Interviewer: The target is RNA polymerase subunit sigma-24 from Microbacteriaceae: MGMLDWLHRPLHHRAVHVFRRAAECGDGERLAALLDPGVAVVVDAGDLEQPRIRVVHGAYEAIALLTHGMAAKPGLIIDERSVNAQAGLMLSRGGETIAAMTVDFTRGLISMVWIRLRPEKLRHWNEV

The starting binder is: MIKIEVKLENDDKENGLYFVSAEVTVDGKVYKLLLGFKKNKVKNVAPLQEISEKEFNKFYKKHKDKILKAGRKFIKKLLQ

In silico complex, binder last:
């Protein structure tokens, strides 16, 4: 189900690509066009078995968090891929995964971004 | 035979967001996962255990409907 929905939805692929590029470049206007005004960015900074969830609501706050966390920097690699059968991005640095992101769409706009962090990388996202 | 236990992990009731964990026992194996709901629609799912993405996706695809039904039922009870 999720695999077919994701892979057979070319608009989702393009939207995720545009989203990634806009966030990497700090293009807030482009991000605002992709995000539902009521978007939620859910950050799980817990360990594997014990979630620790915070929610950031609204496009303005979401843009600030996403651009800060996804800004181009040495060694950061962002791969566009399915994550748990959902449209997503895998962030790695030095060959090590530092975050997994999934993106959900409502009426063609990004309505939820779910971010699961490794504990040692939490500081980047919290300092926004 | 499937047993599903649901627990609230966090919520944002004003915005209709509910984050629940589910512990699913099927054929003696135990799977634990996190579900993110906006109102009655699941928006995200992730494992809460060490498990390959391939095995997790296979498990979830097979049992998704029962898991989501249990999650929705739990959330409805919270709202009453």
């Amino acid at each position: 189900m999720g695999m077919l929905d994701w892979l057979h939805r070319p608009l989702h692929h393009r939207a995720v690509h545009v989203f990634r590029r806009a966030a990497e470049c700090g293009d807030g206007e482009r991000l605002a066009a992709l995000l539902d005004p009521g978007v939620a960015v859910v950050v799980d900074a817990g360990d594997l078995e014990q979630p620790r969830i915070r929610v950031v609501h609204g496009a303005y706050e979401a843009i600030a968090l996403l651009t800060h966390g996804m800004a181009a920097k040495p060694g950061l690699i962002i791969d566009e891929r399915s994550v748990n059968a959902q449209a997503g991005l895998m962030l790695s640095r030095g060959g090590e995964t530092i975050a997994a992101m999934t993106v959900d769409f409502t009426r063609g706009l990004i309505s939820m971004v779910w971010i699961r962090l490794r504990p040692e990388k939490l500081r980047h996202w919290n300092e926004v | 035979m499937i047993k599903i236990e649901v627990k609230l992990e966090n919520d944002d009731k004003e915005n209709g967001l509910y984050f629940v964990s589910a512990e699913v026992t099927v054929d003696g194996k135990v799977y634990k996962l996190l579900l993110g709901f906006k109102k009655n629609k699941v928006k995200n799912v992730a494992p809460l255990q060490e498990i390959s993405e391939k095995e997790f996706n296979k498990f979830y695809k097979k049992h998704k409907d029962k898991i989501l039904k249990a999650g929705r039922k739990f959330i409805k009870k919270l709202l009453q």

Designer: Every structure and binding outcome here is computed rather than measured.

Interviewer: The first mutant has F19->V, N44->H and N57->T. Binder F19 rests on target V42, I53, V55 and W114, N44 contacts target T102 and W114, and N57 touches target N84. Is it a predicted improvement?

Designer: No, roughly equal, so the start remains the incumbent. V19 keeps only target I53 and W114, T57 loses steady contact, and H44 adds a hydrogen bond to target Q86. Gains may offset losses.

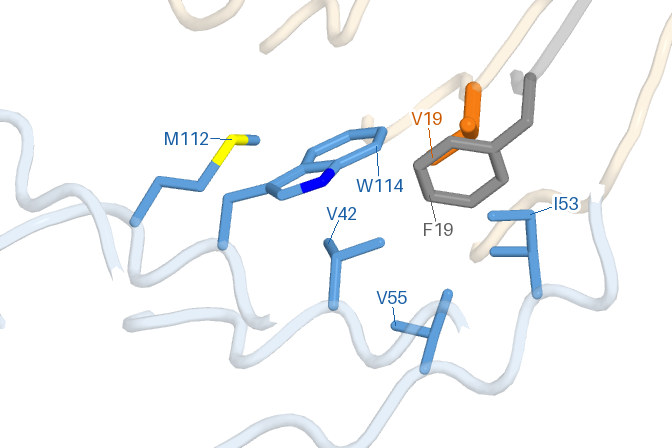
F19->V is shown with target V42, I53, V55 and W114 (old side chain gray, new orange, target blue). These views use one predicted model apiece and draw its polar contacts as dashes; the description keeps to bonds found in a majority of the models.

Interviewer: In binder strand 4, the V45 and P47 backbones hydrogen-bond to target Q86 and R116, respectively, and A46 touches that arginine. Would V45->L, A46->Q and P47->Q be a step backward?

Designer: Yes, predicted binding worsens sharply, with no reliable pose. Larger side chains and losing proline's rigidity may disturb the strand's fit.

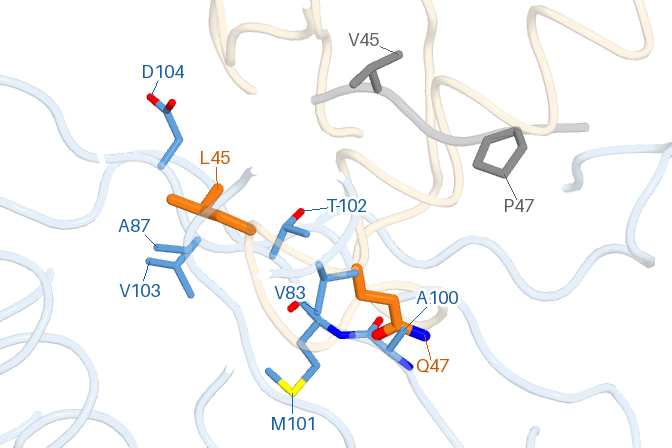
P47->Q and V45->L are overlaid on the incumbent's pose near target V83, T102 and D104.

Interviewer: Binder L34, in strand 3, sits against target P51 and I53. With L34->Y, does it hold on differently?

Designer: Yes, its predicted hold is far weaker, and no convincing complex emerges. Tyrosine is probably too bulky or polar for this hydrophobic patch.

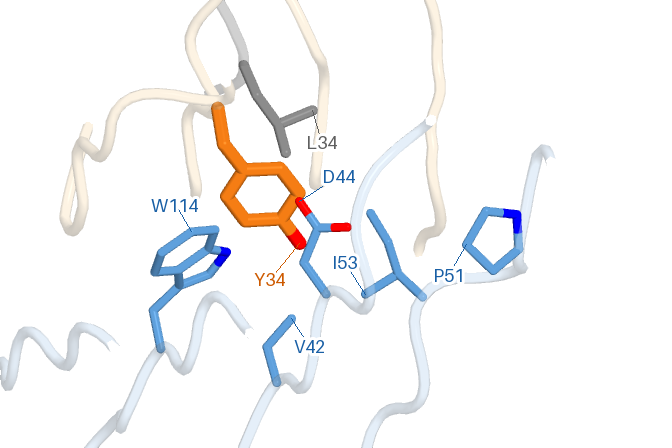
L34->Y appears with target P51, I53 and W114.

Interviewer: Binder K43 forms a salt bridge with target D104 and touches M112, P47 bonds to target R116, and E50 meets target L48. Do K43->A, P47->N and E50->K improve on the incumbent?

Designer: No, a predicted step backward. N47 and K50 keep those contacts, while A43 retains only target M112. Losing the salt bridge without replacement may contribute.

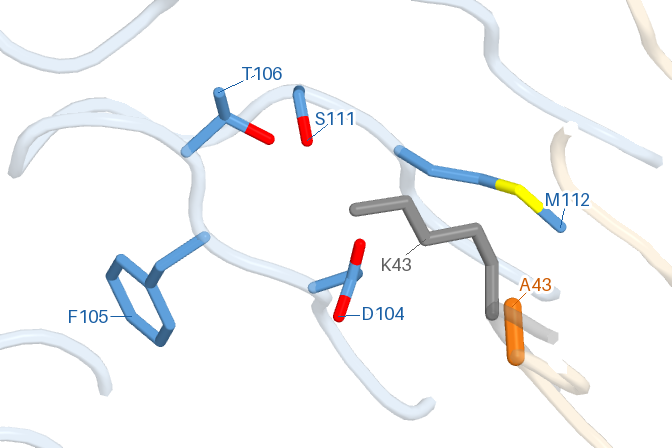
K43->A appears with target D104 and M112.

Interviewer: Would K43->E and V45->I, changing the binder's partners for target D104 and Q86, be a setback?

Designer: Yes, modelled binding worsens. The I45 backbone bonds to target N84 instead, and E43 puts negative charge beside target D104, probably repelling it.

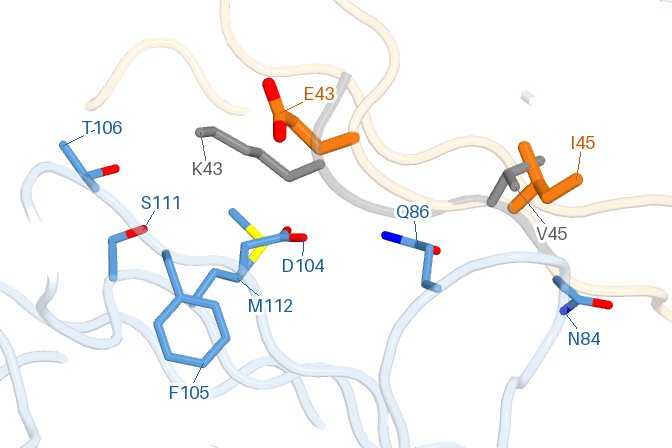
K43->E and V45->I appear with target N84, Q86 and D104.

Interviewer: Binder V45, L48 and N57 contact target Q86, P51 and N84, respectively. Do V45->I, L48->N and N57->D change the grip?

Designer: Yes, it is predicted to loosen greatly, leaving no trustworthy pose. Replacing the loop's hydrophobic leucine may hurt, but its effect isn't isolated.

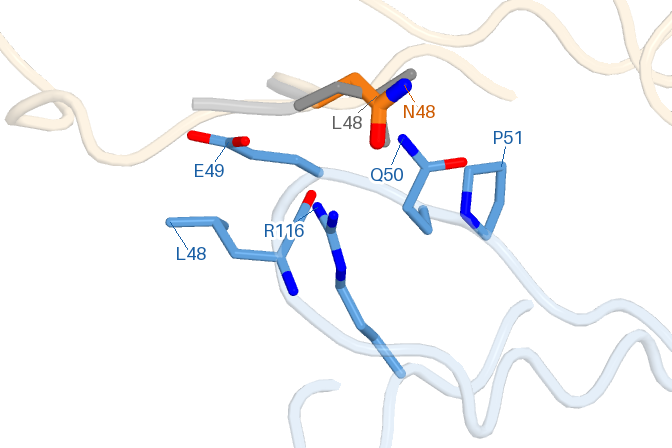
Binder L48->N is overlaid on the incumbent's pose near target P51 and R116.

Interviewer: Binder D12 and N44 hydrogen-bond to target H57 and T102, while binder L48 covers target P51. Are D12->E, N44->T and L48->K an improvement?

Designer: No, a large predicted step backward, with placement uncertain. Altered hydrogen-bond geometry or a charge against the proline could be responsible.

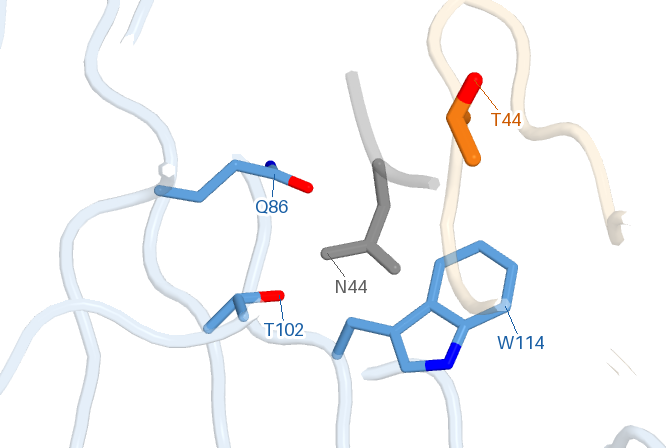
N44->T is overlaid on the incumbent's pose near target Q86, T102 and W114.

Interviewer: Binder loop residue N15 touches and hydrogen-bonds to target H57. Would N15->H be a step backward?

Designer: No, a predicted step forward, and it becomes the incumbent. H15 keeps both interactions. Its ring may fit the target histidine better, though the contacts alone don't explain the gain.

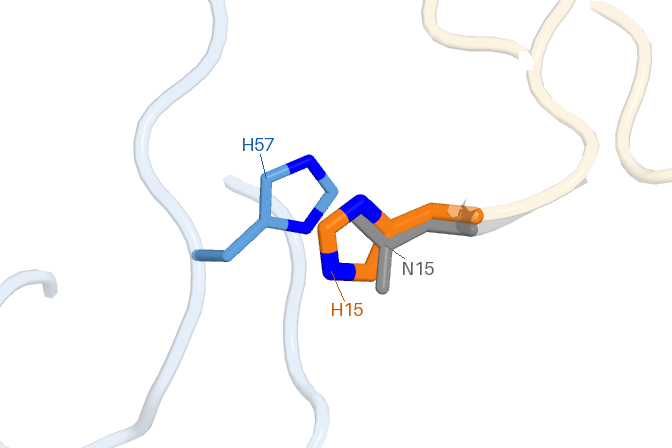
N15->H appears with target H57.

Interviewer: Binder L34 now meets target P51, I53 and W114, K43 contacts target Q86, D104 and M112, and E50 grazes target L48. Do L34->Y, K43->S and E50->Y alter the hold?

Designer: Yes, computed binding falls steeply, without a dependable pose. L34->Y did that alone earlier, making it the likeliest cause.

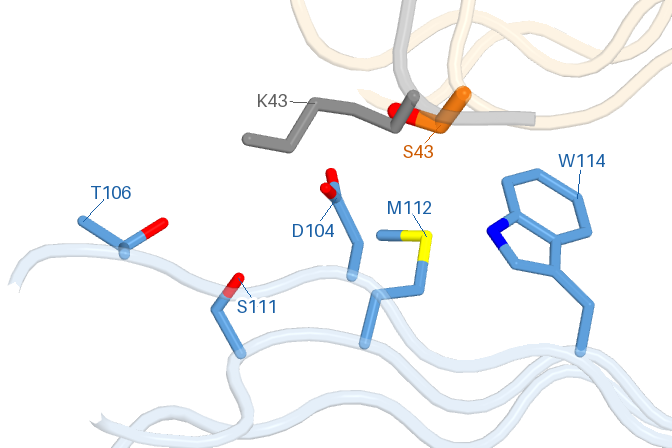
K43->S appears with target D104 and M112.

Interviewer: Binder E9, in strand 1, leans on target P51. Does E9->F beat the incumbent?

Designer: No, predicted binding is worse. F9 also reaches target I53, but binder N10 and L34 lose their contacts with that residue. The ring may crowd its neighbors in this setting.

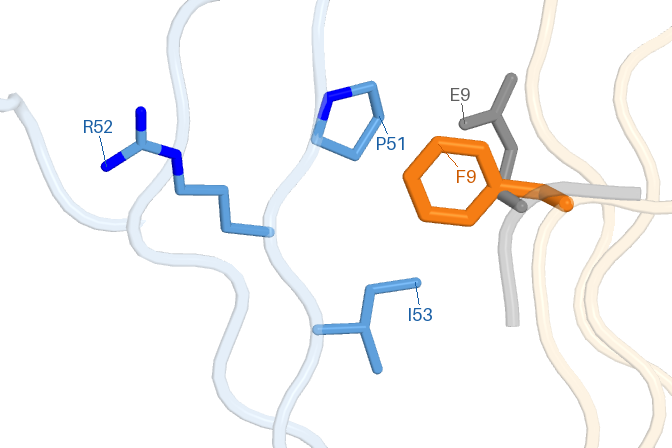
E9->F appears with target P51, R52 and I53.

Interviewer: Binder K43 still pairs with target D104, while V45 only brushes target N84 and Q86. Would K43->A with V45->Q set the binder back?

Designer: No, it is a predicted advance, and both join H15 in the incumbent. Q45 hydrogen-bonds to the backbone of target N84, binder K38 bonds to the backbones of target G38 and S111, and binder K41 takes over the salt bridge. That compensation may be why alanine is tolerated here.

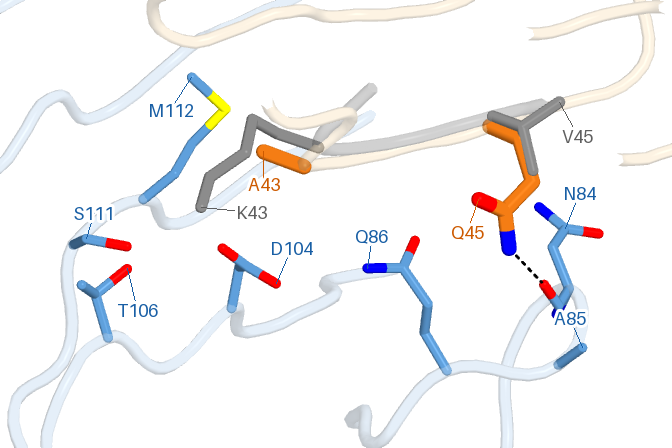
K43->A and V45->Q appear with target N84, Q86, D104 and M112.

Interviewer: Binder L34 occupies its hydrophobic patch, and helix residue E53 pairs with target R81 and bonds to the N84 backbone. With L34->M and E53->K, does the grip change?

Designer: Yes, the modelled grip is much weaker. M34 keeps leucine's partners, but K53 trades both interactions for a bond to the backbone of target S82. Reversing the charge near an arginine is a plausible cause, though methionine may contribute.

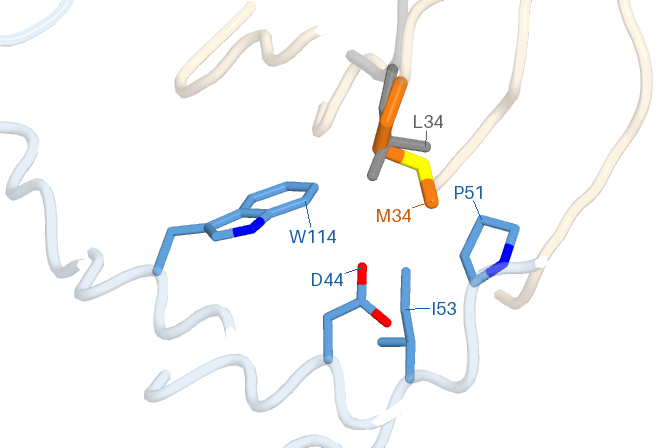
L34->M appears with target P51, I53 and W114.

Interviewer: Binder E9 touches target P51, N57 contacts target N84 and A85, and F74, also in the helix, has no steady target partner. Are E9->F, N57->S and F74->L an improvement?

Designer: Yes, a predicted improvement, and all three enter the incumbent. F9 rests on target P51, S57 meets target A85, and L74 stays off the interface. Binder L17 gains packing against target A40, and binder V42 against target D104 and M112, although K41's salt bridge goes. Since E9->F alone hurt earlier, context apparently matters, and no single mutation earns the credit.

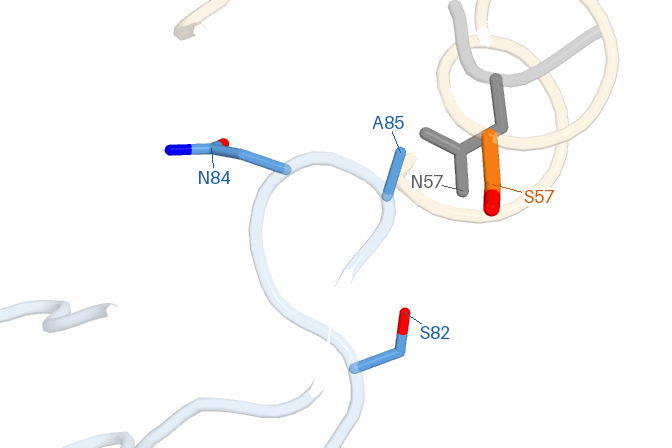
N57->S appears with target S82, N84 and A85.

Interviewer: Binder K41, in strand 4, now lacks a steady contact. Would K41->R be a step backward?

Designer: No, the prediction is more like standing still, so lysine stays. R41 forms a salt bridge with target D104 and hydrogen-bonds to target T106 and the F105 backbone. Binder V42 loses its packing, perhaps cancelling the benefit.

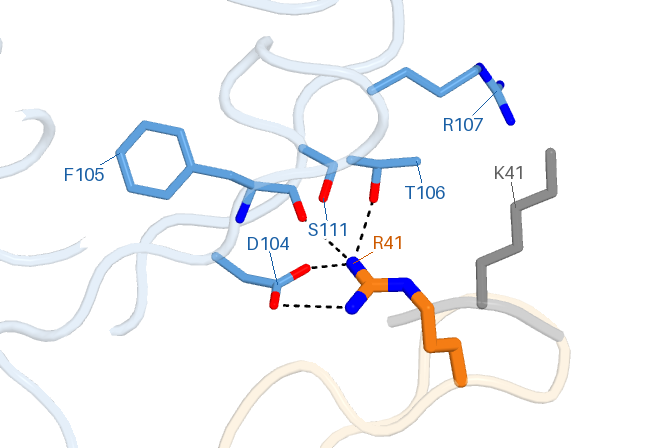
K41->R appears with target D104, F105 and T106.

Interviewer: Binder N44 bonds to target T102 and D104 and touches W114, while E50 meets target L48. Do N44->S and E50->L change the hold?

Designer: Not really; it is predicted to be similar, and the incumbent stays. S44 bonds to target Q86 and T102 and still touches W114, while L50 keeps glutamate's contact. One polar arrangement seemingly substitutes for another.

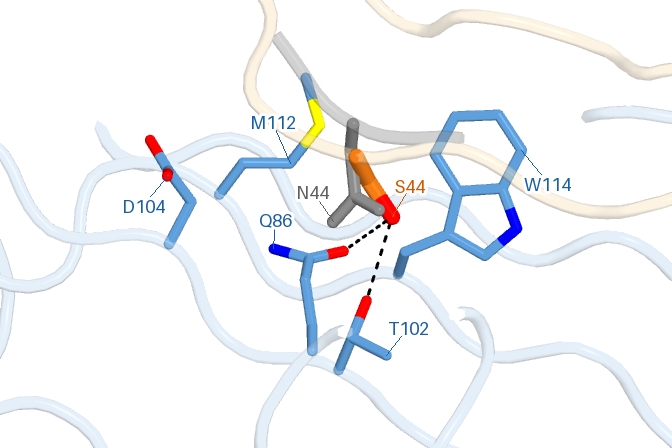
N44->S appears with target Q86, T102, D104 and W114.

Interviewer: Binder D12 hydrogen-bonds to target H57, and helix residue Y60 lies against target A85. Do D12->S and Y60->E improve things?

Designer: No, a large predicted step backward. S12 scarcely reaches the histidine. E60 still meets target A85, but binder S57 no longer does, and binder Q45 loses its bond to target Q86. Either serine's short reach or the missing aromatic ring could matter.

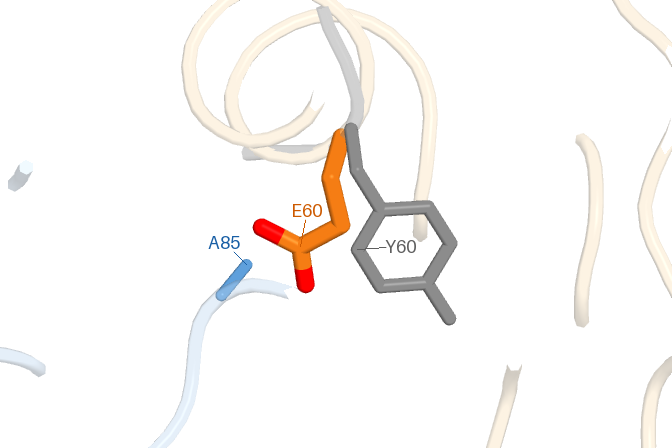
Y60->E appears with target A85.

Interviewer: Which design is best overall?

Designer: The one carrying E9->F, N15->H, K43->A, V45->Q, N57->S and F74->L. It has a confidently modelled interface and is predicted to bind far better than the start: MIKIEVKLFNDDKEHGLYFVSAEVTVDGKVYKLLLGFKKNKVANQAPLQEISEKEFSKFYKKHKDKILKAGRKLIKKLLQ

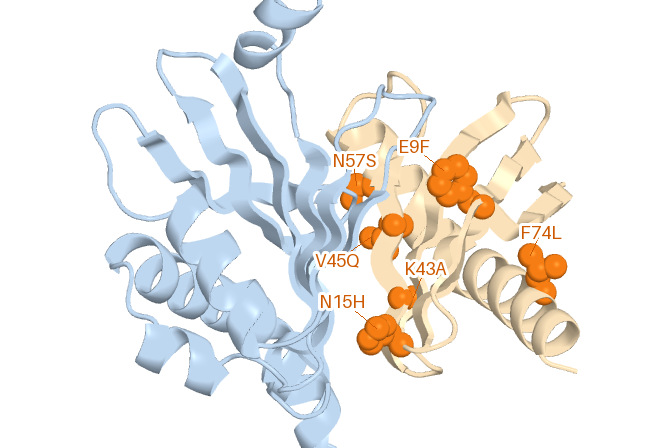
The final complex shows the target in pale blue, the binder in pale orange and the changed side chains as orange spheres.

Interviewer: What does this target want from a binder?

Designer: The predictions favor hydrophobic cover over target P51, I53, V55 and W114, supplied by binder L17, F19, L34 and L48. Around it, they favor hydrogen-bonding side chains: binder D12 and H15 for target H57, a polar residue at 44 for target T102, and Q45 for target N84 and Q86. Binder P47 adds a backbone bond to target R116, while acidic E53, small S57 and aromatic F56 and Y60 meet the target loop at N84 and A85.

They disfavor tyrosine at binder position 34. Less certainly, because those mutations came in groups, they disfavor acids at 43 or 60, lysine at 53, polar residues at 48, and replacing D12 or P47.